The starting design was an antibody Fv set against a largely helical surface of a bacterial carboxymuconolactone decarboxylase-like domain-containing protein, held mainly through heavy-chain CDR-H2 and light-chain CDR-L1 and CDR-L3.

Target: MAEQPTWIQQLQQRTPQFAESYLAQRENILKDGAIPAKYKILMTMIVDAITAHPDGCANIANRARAAGASEAEINEAVEVAYLFGGTPALVTAVNAFRTS

Starting design: VH: EVQLLESGGGLVQPGGSLRLSCAASGFTLSNSLLSWVRQAPGKGLEWVSSIFLDDGFSYYADSVKGRFTISRDNSKNTLYLQMNSLRAEDTAVYYCARDTLDEDNKYYGLGVWGQGTTVTVSS VL: QAVLTQPASLSASPGASASLTCTLRSGINVGDRYIYWYQQKPGSPPQYLLRYGSDSNKQQGSGVPSRFSGSKDASANAGILLISGLQSEDEADYYCMIIQGFYKVFGGGTKLTVL

Computed backbone of the complex, before any changes:
């Protein structure tokens, strides 16, 4: 089994002060605020669908579930991705239903 | 079946360091979230830290931020908690727990817990 | 200000029902949260019981009897664990939990005595 460093691990190794700043900002942006964190995470799933990152959609959908999003909420986020991203975004967004 | 086994607890002086391990077995994970939860003697449960196994993003309770580091070794299927600058209030049983969205969607929240390992910080 | 407040203790008779409450702090709406429930017996790790969002969005833990159920009281801003048909084995500490972002927040726990 081969282990490869993730993009964030590479960033932490190469530019640790920037990585620390990025992670702090990410946490502050995604935490509960005026919008509950689960919905902000679904917004990032929609962005990944529109920018054609299928593994990103699957991973972010699971992040949303961990933050308390229901399957119905995920289904609606997929519909929103379609509405403004069209069929290419829809094809990418259905990766939110992957369980692997 | 998923099993979690903690180790590495012991007696340590204030200001010292200790590394806890959690050996995981019985799962292949794409999107598991593993957590450390502690319980001081006679007290309730306190979440300490979590890590996503796929990308390593980690989260910490304010009470441990900057002192504790959660990490993983996928080749050994093991979760770690490096605890530095230990204080008396860190005395607790430390549990490893799995917050899983497994392929069957049967476990939401902290569905699987280890037996715990005891950390005592005493001068 | 505690995020979740649980009564420290509760007593009930065998065969009766116990209603354990978990009240969220002002500023956190119970309607927006799953409420997770855990049981812990002395000397043992906690055990997951169930998660409640709504009647159409709930999940029972594996092997957890159906006499354990969740609900919410919106006017009290609280999650509720109902244990019906109480048995002596139900005597335990019960914790509620919510997720705030990726942070997990536990209540202080309720010791249920069955007598």
């Amino acid at each position: 089994m081969a282990e490869q460093p993730t993009w964030i691990q590479q960033l932490q190794q190469r530019t640790p002060q920037f990585a620390e700043s990025y992670l702090a900002q990410r946490e502050n942006i995604l935490k509960d605020g005026a919008i509950p964190a689960k919905y902000k995470i679904l917004m990032t799933m929609i962005v990944d669908a529109i920018t054609a990152h299928p593994d990103g959609c699957a991973n972010i959908a699971n992040r949303a579930r961990a933050a308390g999003a229901s399957e119905a909420e995920i289904n609606e986020a997929v519909e929103v991705a379609y509405l403004f991203g069209g069929t290419p975004a829809l094809v990418t967004a259905v990766n939110a239903f992957r369980t692997s | 079946e998923v099993q979690l086994l903690e180790s590495g607890g012991g007696l340590v002086q204030p200001g010292g360091s200790l590394r806890l391990s959690c050996a995981a077995s019985g799962f292949t994970l794409s999107n598991s979230l593993l957590s450390w939860v502690r319980q001081a003697p006679g007290k309730g449960l306190e979440w300490v830290s979590s890590i996503f196994l796929d990308d390593g993003f980690s989260y910490y309770a304010d009470s441990v931020k900057g002192r504790f580091t959660i990490s993983r070794d996928n080749s050994k299927n093991t979760l770690y908690l490096q605890m530095n600058s230990l204080r008396a209030e860190d005395t607790a049983v430390y549990y490893c727990a799995r917050d899983t969205l497994d392929e069957d969607n049967k476990y939401y929240g902290l569905g699987v817990w280890g037996q715990g390992t005891t950390v005592t910080v005493s001068s | 200000q505690a995020v979740l407040t649980q009564p420290a203790s509760l007593s009930a008779s065998p065969g009766a029902s116990a209603s354990l409450t978990c009240t969220l702090r002002s500023g956190i709406n119970v309607g927006d949260r799953y409420i997770y429930w855990y049981q812990q017996k002395p000397g043992s790790p906690p055990q997951y019981l169930l998660r409640y969002g709504s009647d159409s969005n709930k999940q029972q833990g594996s092997g957890v009897p159906s006499r354990f159920s969740g609900s919410k009281d919106a006017s009290a801003n609280a999650g509720i664990l109902l244990i019906s048909g109480l048995q002596s084995e139900d005597e335990a500490d019960y914790y509620c939990m919510i997720i705030q972002g990726f942070y997990k927040v536990f209540g202080g726990g309720t010791k249920l005595t069955v007598l």

Residues are numbered sequentially along each chain, not by an antibody scheme. Heavy-chain D54 and D55 formed salt bridges with target R63, while heavy-chain F52 and light-chain F102 rested against the same arginine. Light-chain R33 paired with target D32, and light-chain Y103 hydrogen-bonded to target E27. All structures and binding effects here were computed, and only experiments could confirm them.

The first step was light-chain G101Y, and next to the starting design this variant was predicted to bind far better. The glycine had only grazed target D32, A37 and A67, whereas the tyrosine lay against target E27, L30, K31, A37 and I41. Its ring probably filled a partly hydrophobic space that glycine left empty. Light-chain F102 also gained contact with target A66 and A67, although the heavy chain lost a contact with target W7 and a hydrogen bond to R26. This variant became the baseline.

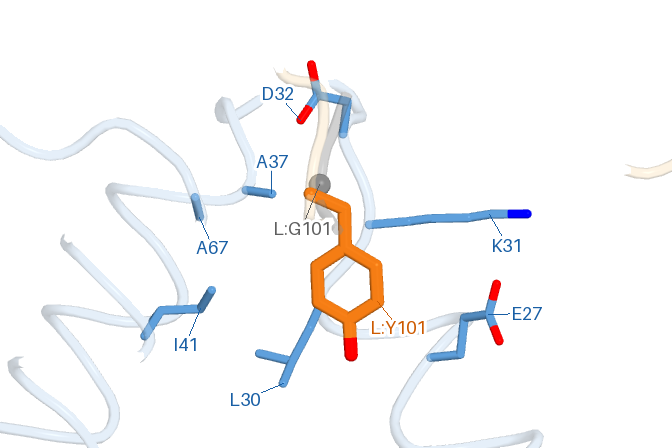
Light-chain G101Y, with the old residue in gray, the new one in orange and target residues including E27, L30, K31, A37 and I41 in blue. These views use one predicted model apiece and draw its polar contacts as dashes; the text follows the consensus of the predictions, so the two can differ.

For heavy-chain D102Q, predicted binding stayed about level with the baseline. Neither side chain made steady contact with the target from this CDR-H3 position, which may explain why removing the charge mattered so little. The swap was not kept.

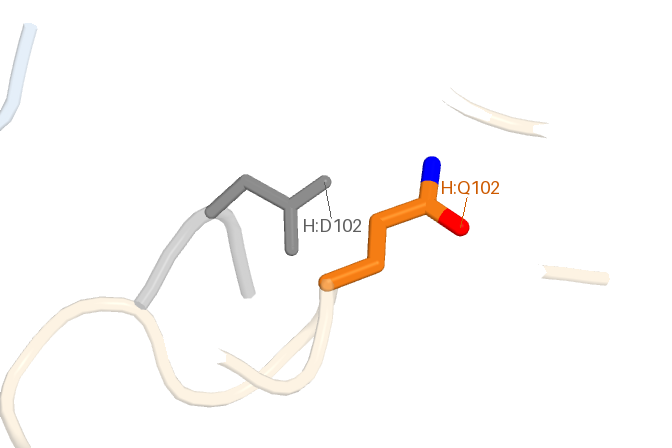
Heavy-chain D102Q, with the old binder laid onto the new pose and no target residue near enough to draw.

The next swap was heavy-chain F57L, and the computed outcome was an improvement. In CDR-H2, the phenylalanine had touched target I8, L23 and R26, and leucine retained the hydrophobic pair, I8 and L23. Backbone hydrogen bonds appeared between heavy-chain D55 and target Q9 and between light-chain Y101 and target D32, so the smaller side chain may have let the loops settle more snugly. L57 joined the baseline.

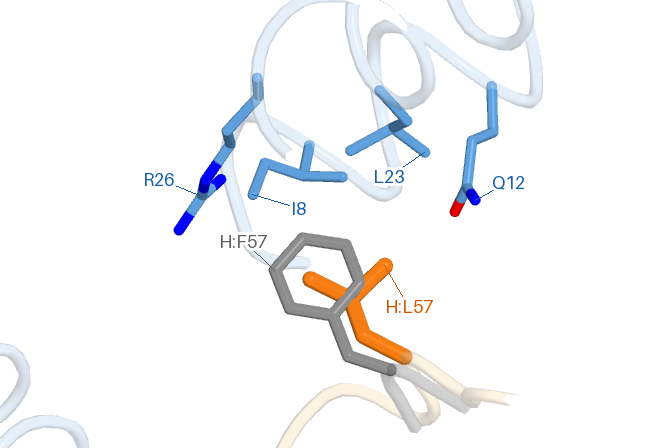
Heavy-chain F57L beside target I8, Q12, L23 and R26.

Carrying heavy-chain Y59W, the design was expected to be a far weaker binder than the baseline. The tyrosine had leaned on target E27, but tryptophan found no steady partner. Heavy-chain L57 lost target I8 and L23, the bond to target Q9 disappeared, and CDR-H2 touched target E3 and P5 instead. The larger ring apparently disturbed how the loop met the target, and Y59 stayed.

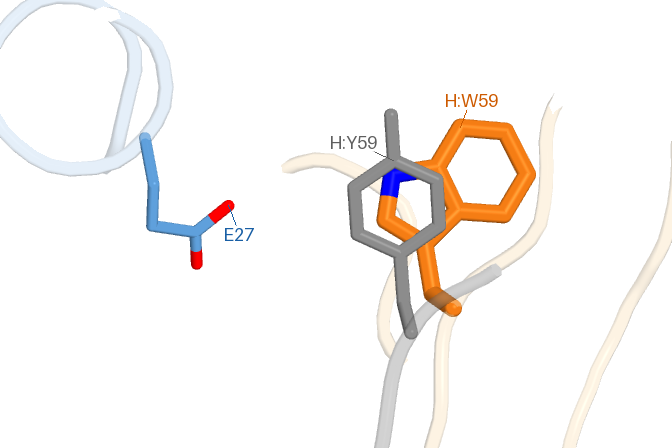
Heavy-chain Y59W beside target E27.

Heavy-chain D55N seemed to leave modelled affinity lower. The aspartate had made a salt bridge with target R63 and a backbone hydrogen bond with target Q9. Asparagine replaced these with a hydrogen bond to R63 and a contact with target T6. Because the two side chains are similar in size, the missing charge was the likely cost. The swap was dropped.

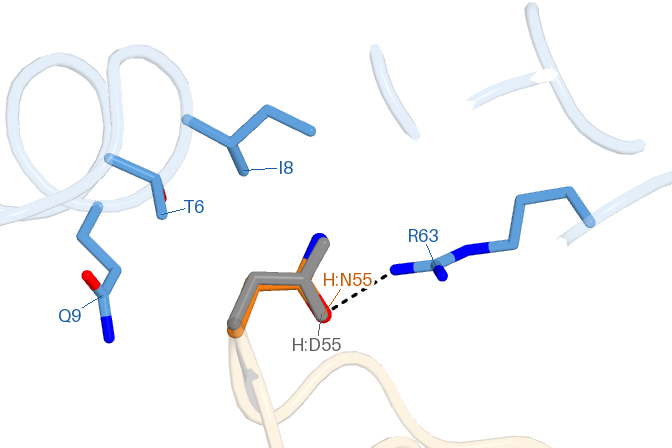
Heavy-chain D55N with target T6, I8, Q9 and R63.

Next to the baseline, the light-chain F102M variant was predicted to bind worse. The phenylalanine had spanned target I41, R63, A66 and A67, of which methionine reached only R63. The backbone bonds to target Q9 and D32 also went, though heavy-chain N105 gained a contact with target T99. A flexible chain probably covered this patch less well than a flat ring, and F102 was retained.

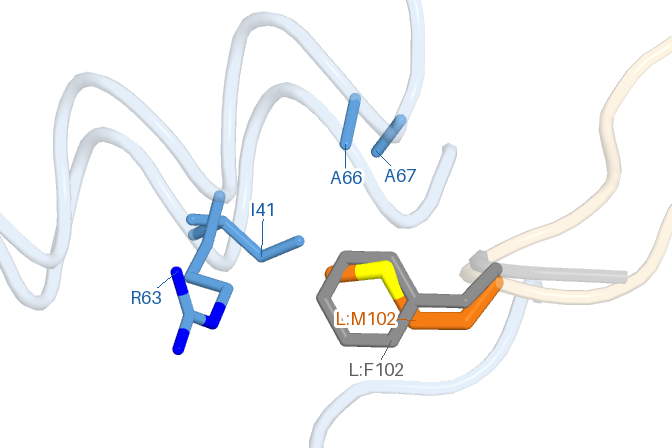
Light-chain F102M with target I41, R63, A66 and A67.

For heavy-chain L33E together with light-chain Y34N, computed binding deteriorated sharply. The CDR-H1 leucine had brushed target A66, while the glutamate made no lasting contact. The CDR-L1 tyrosine had covered target G68 and S70; asparagine kept G68 and hydrogen-bonded to the backbone of target R65. The pose shifted, giving CDR-H2 new polar links to target R26 but separating heavy-chain F52 from target A66. Neither swap was tested alone, so the loss could not be assigned to either, and both were discarded.

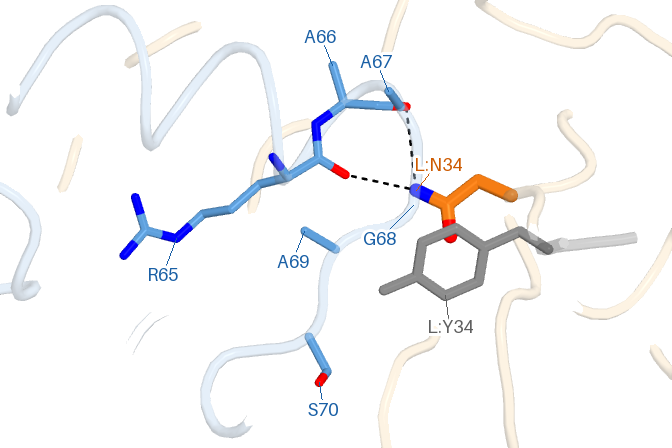
Light-chain Y34N along the target stretch from R65 to S70.

Another step made the swap heavy-chain D55H, and the predicted outcome was a steep decline. Histidine touched target R63 and hydrogen-bonded to it, but the salt bridge and the backbone bond to target Q9 were gone. Asparagine had lost those too at less cost, suggesting that bulk added a penalty of its own. The baseline kept D55.

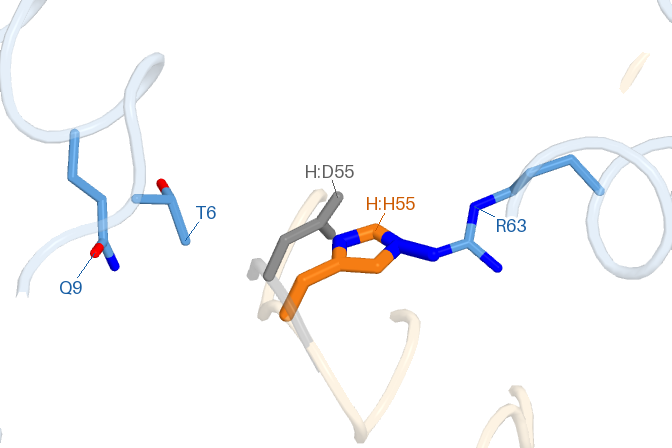
Heavy-chain D55H with target T6, Q9 and R63.

Carrying light-chain R33Y, the design was expected to bind about as well as the baseline. The salt bridge to target D32 became a hydrogen bond, and CDR-H3 picked up contacts with target R65, A66 and T99. These may have made up for the lost charge pair. The swap was not carried forward.

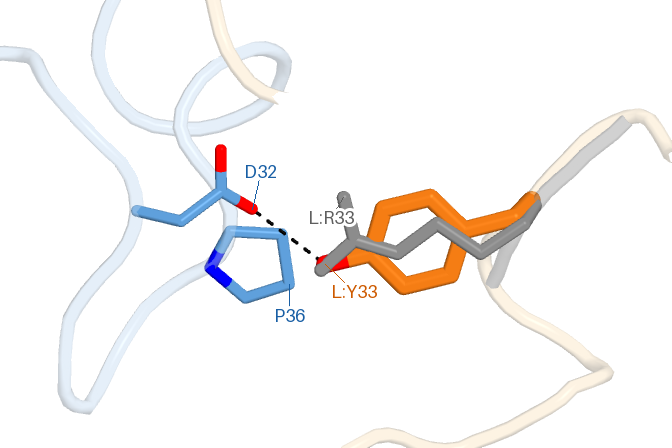
Light-chain R33Y beside target D32 and P36.

Light-chain F102P appeared to leave predicted affinity far lower. Proline gave up target I41, R63, A66 and A67 and lay against target E27 and K31 instead. Its neighbours suffered too, with light-chain Q100 losing target D32 and light-chain Y101 losing target E27. Besides removing the aromatic ring, proline probably altered the shape of CDR-L3 by restricting its backbone. It was set aside.

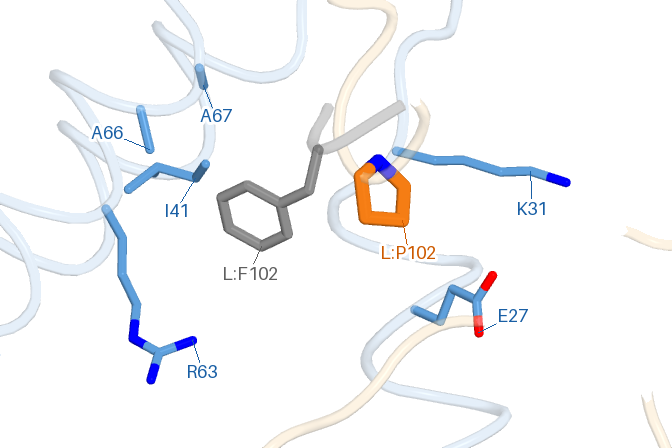
Light-chain F102P with target E27, K31, I41, R63, A66 and A67.

Compared with the baseline, the light-chain Q100Y variant bound worse in the prediction. Both side chains rested on target D32, and light-chain D32 gained a contact with target P36, so the contacts did not explain the decline. Q100 stayed.

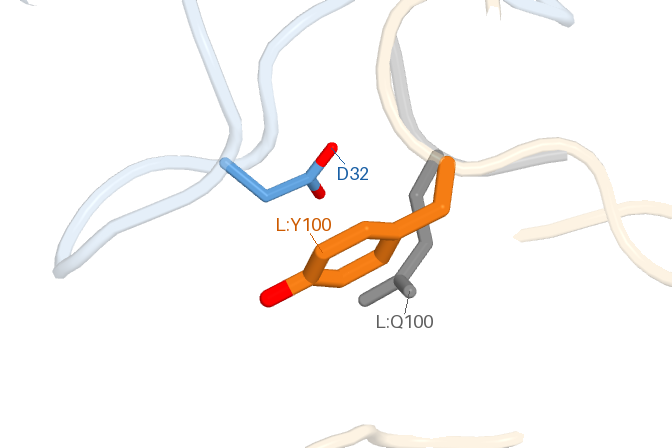
Light-chain Q100Y beside target D32.

With heavy-chain D55F, computed binding fell far below the baseline. The variant could not be placed reliably on the target, leaving its contacts unknown. Phenylalanine is bulky and cannot form the aspartate's salt bridge with target R63, so the result fitted the inference that this position preferred a small acid. The swap was rejected.

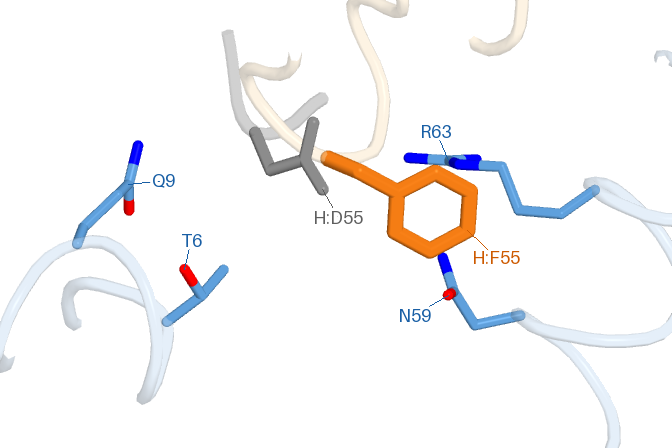
Heavy-chain D55F laid onto the earlier design's pose, with target T6, Q9, N59 and R63.

Heavy-chain D104N and light-chain N57E were then made together, and the modelled outcome was an improvement. Heavy-chain position 104 only skimmed target T99 before and after. In CDR-L2, the glutamate settled against target S70, which the shorter asparagine had scarcely reached. That contact may have helped, but neither swap was isolated, so the gain belonged to the pair. Both entered the baseline.

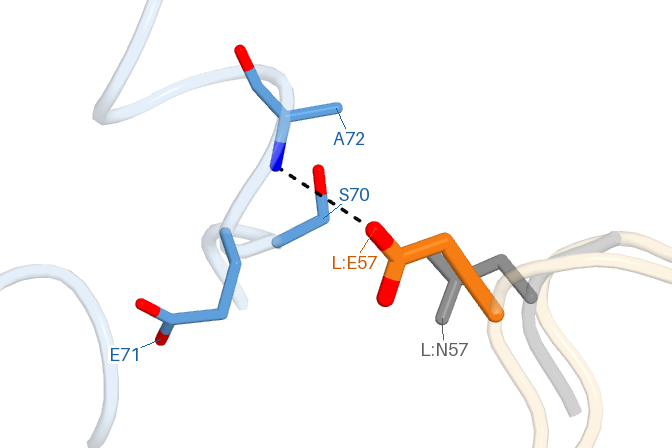
Light-chain N57E with target S70, E71 and A72.

Carrying heavy-chain D54N, the design was predicted to bind much like the new baseline. The salt bridge to target R63 gave way to hydrogen bonds with target N59 and R63. This was plausibly an even trade while heavy-chain D55 still supplied a negative charge. D54 remained.

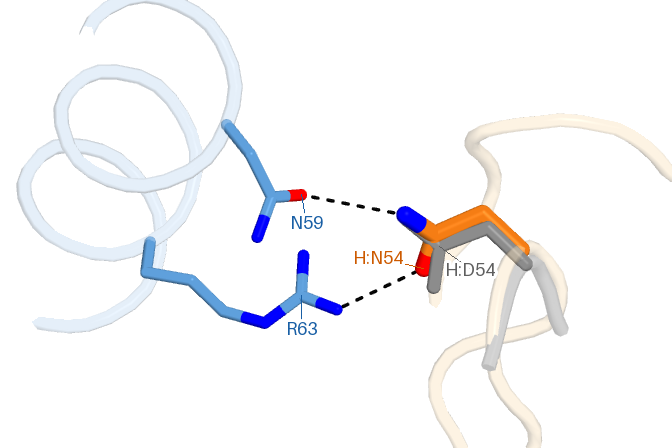
Heavy-chain D54N beside target N59 and R63.

Light-chain R33F seemed to leave computed affinity lower. The arginine's salt bridge to target D32 dwindled to a glancing contact, although light-chain D32 gained target P36. Tyrosine had been tolerated here and differs from phenylalanine only by a hydroxyl, which suggested that target D32 needed a hydrogen-bond donor. R33 was kept.

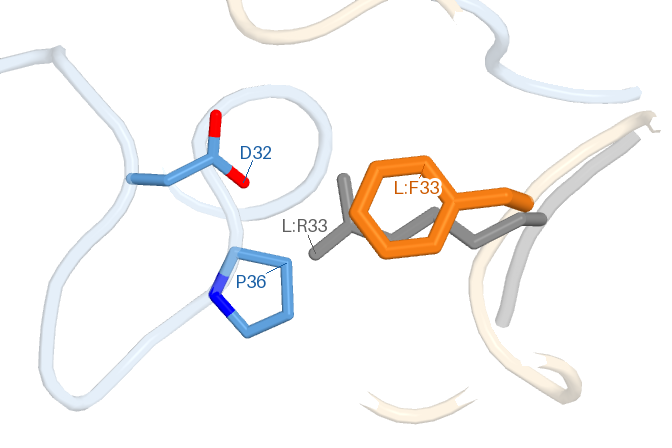
Light-chain R33F beside target D32 and P36.

The best design of the series combined heavy-chain F57L and D104N with light-chain N57E and G101Y. It was predicted to bind far better than the start, with a confidently modelled interface.

Final design: VH: EVQLLESGGGLVQPGGSLRLSCAASGFTLSNSLLSWVRQAPGKGLEWVSSIFLDDGLSYYADSVKGRFTISRDNSKNTLYLQMNSLRAEDTAVYYCARDTLDENNKYYGLGVWGQGTTVTVSS VL: QAVLTQPASLSASPGASASLTCTLRSGINVGDRYIYWYQQKPGSPPQYLLRYGSDSEKQQGSGVPSRFSGSKDASANAGILLISGLQSEDEADYYCMIIQYFYKVFGGGTKLTVL

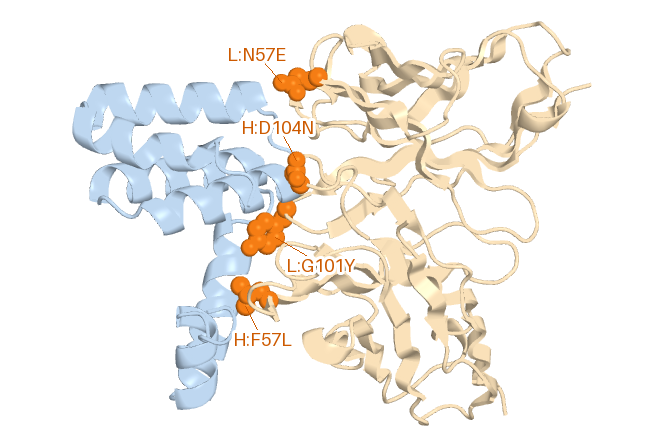
The whole final complex, with the target in pale blue, the binder in pale orange and the side chains that differ from the start as orange spheres.

Overall, the predictions favored an interface carried by CDR-L3 and CDR-H2. On the light chain, that meant aromatic side chains: Y101 across target E27, L30, K31, A37 and I41, and F102 across target I41, R63, A66 and A67. Light-chain position 33 did best with arginine or tyrosine, either able to bond to target D32. On the heavy chain, the predictions favored aspartate at 55 facing target R63, leucine over phenylalanine at 57 against target I8 and L23, and tyrosine at 59, while 54 accepted aspartate or asparagine. Heavy-chain N104 and light-chain E57 were favored as a pair.

The predictions argued against neutral and especially bulky residues at heavy-chain 55, tryptophan at heavy-chain 59, and heavy-chain L33E combined with light-chain Y34N. On the light chain, the other choices to avoid were phenylalanine at 33, tyrosine at 100, glycine at 101, and methionine or proline at 102.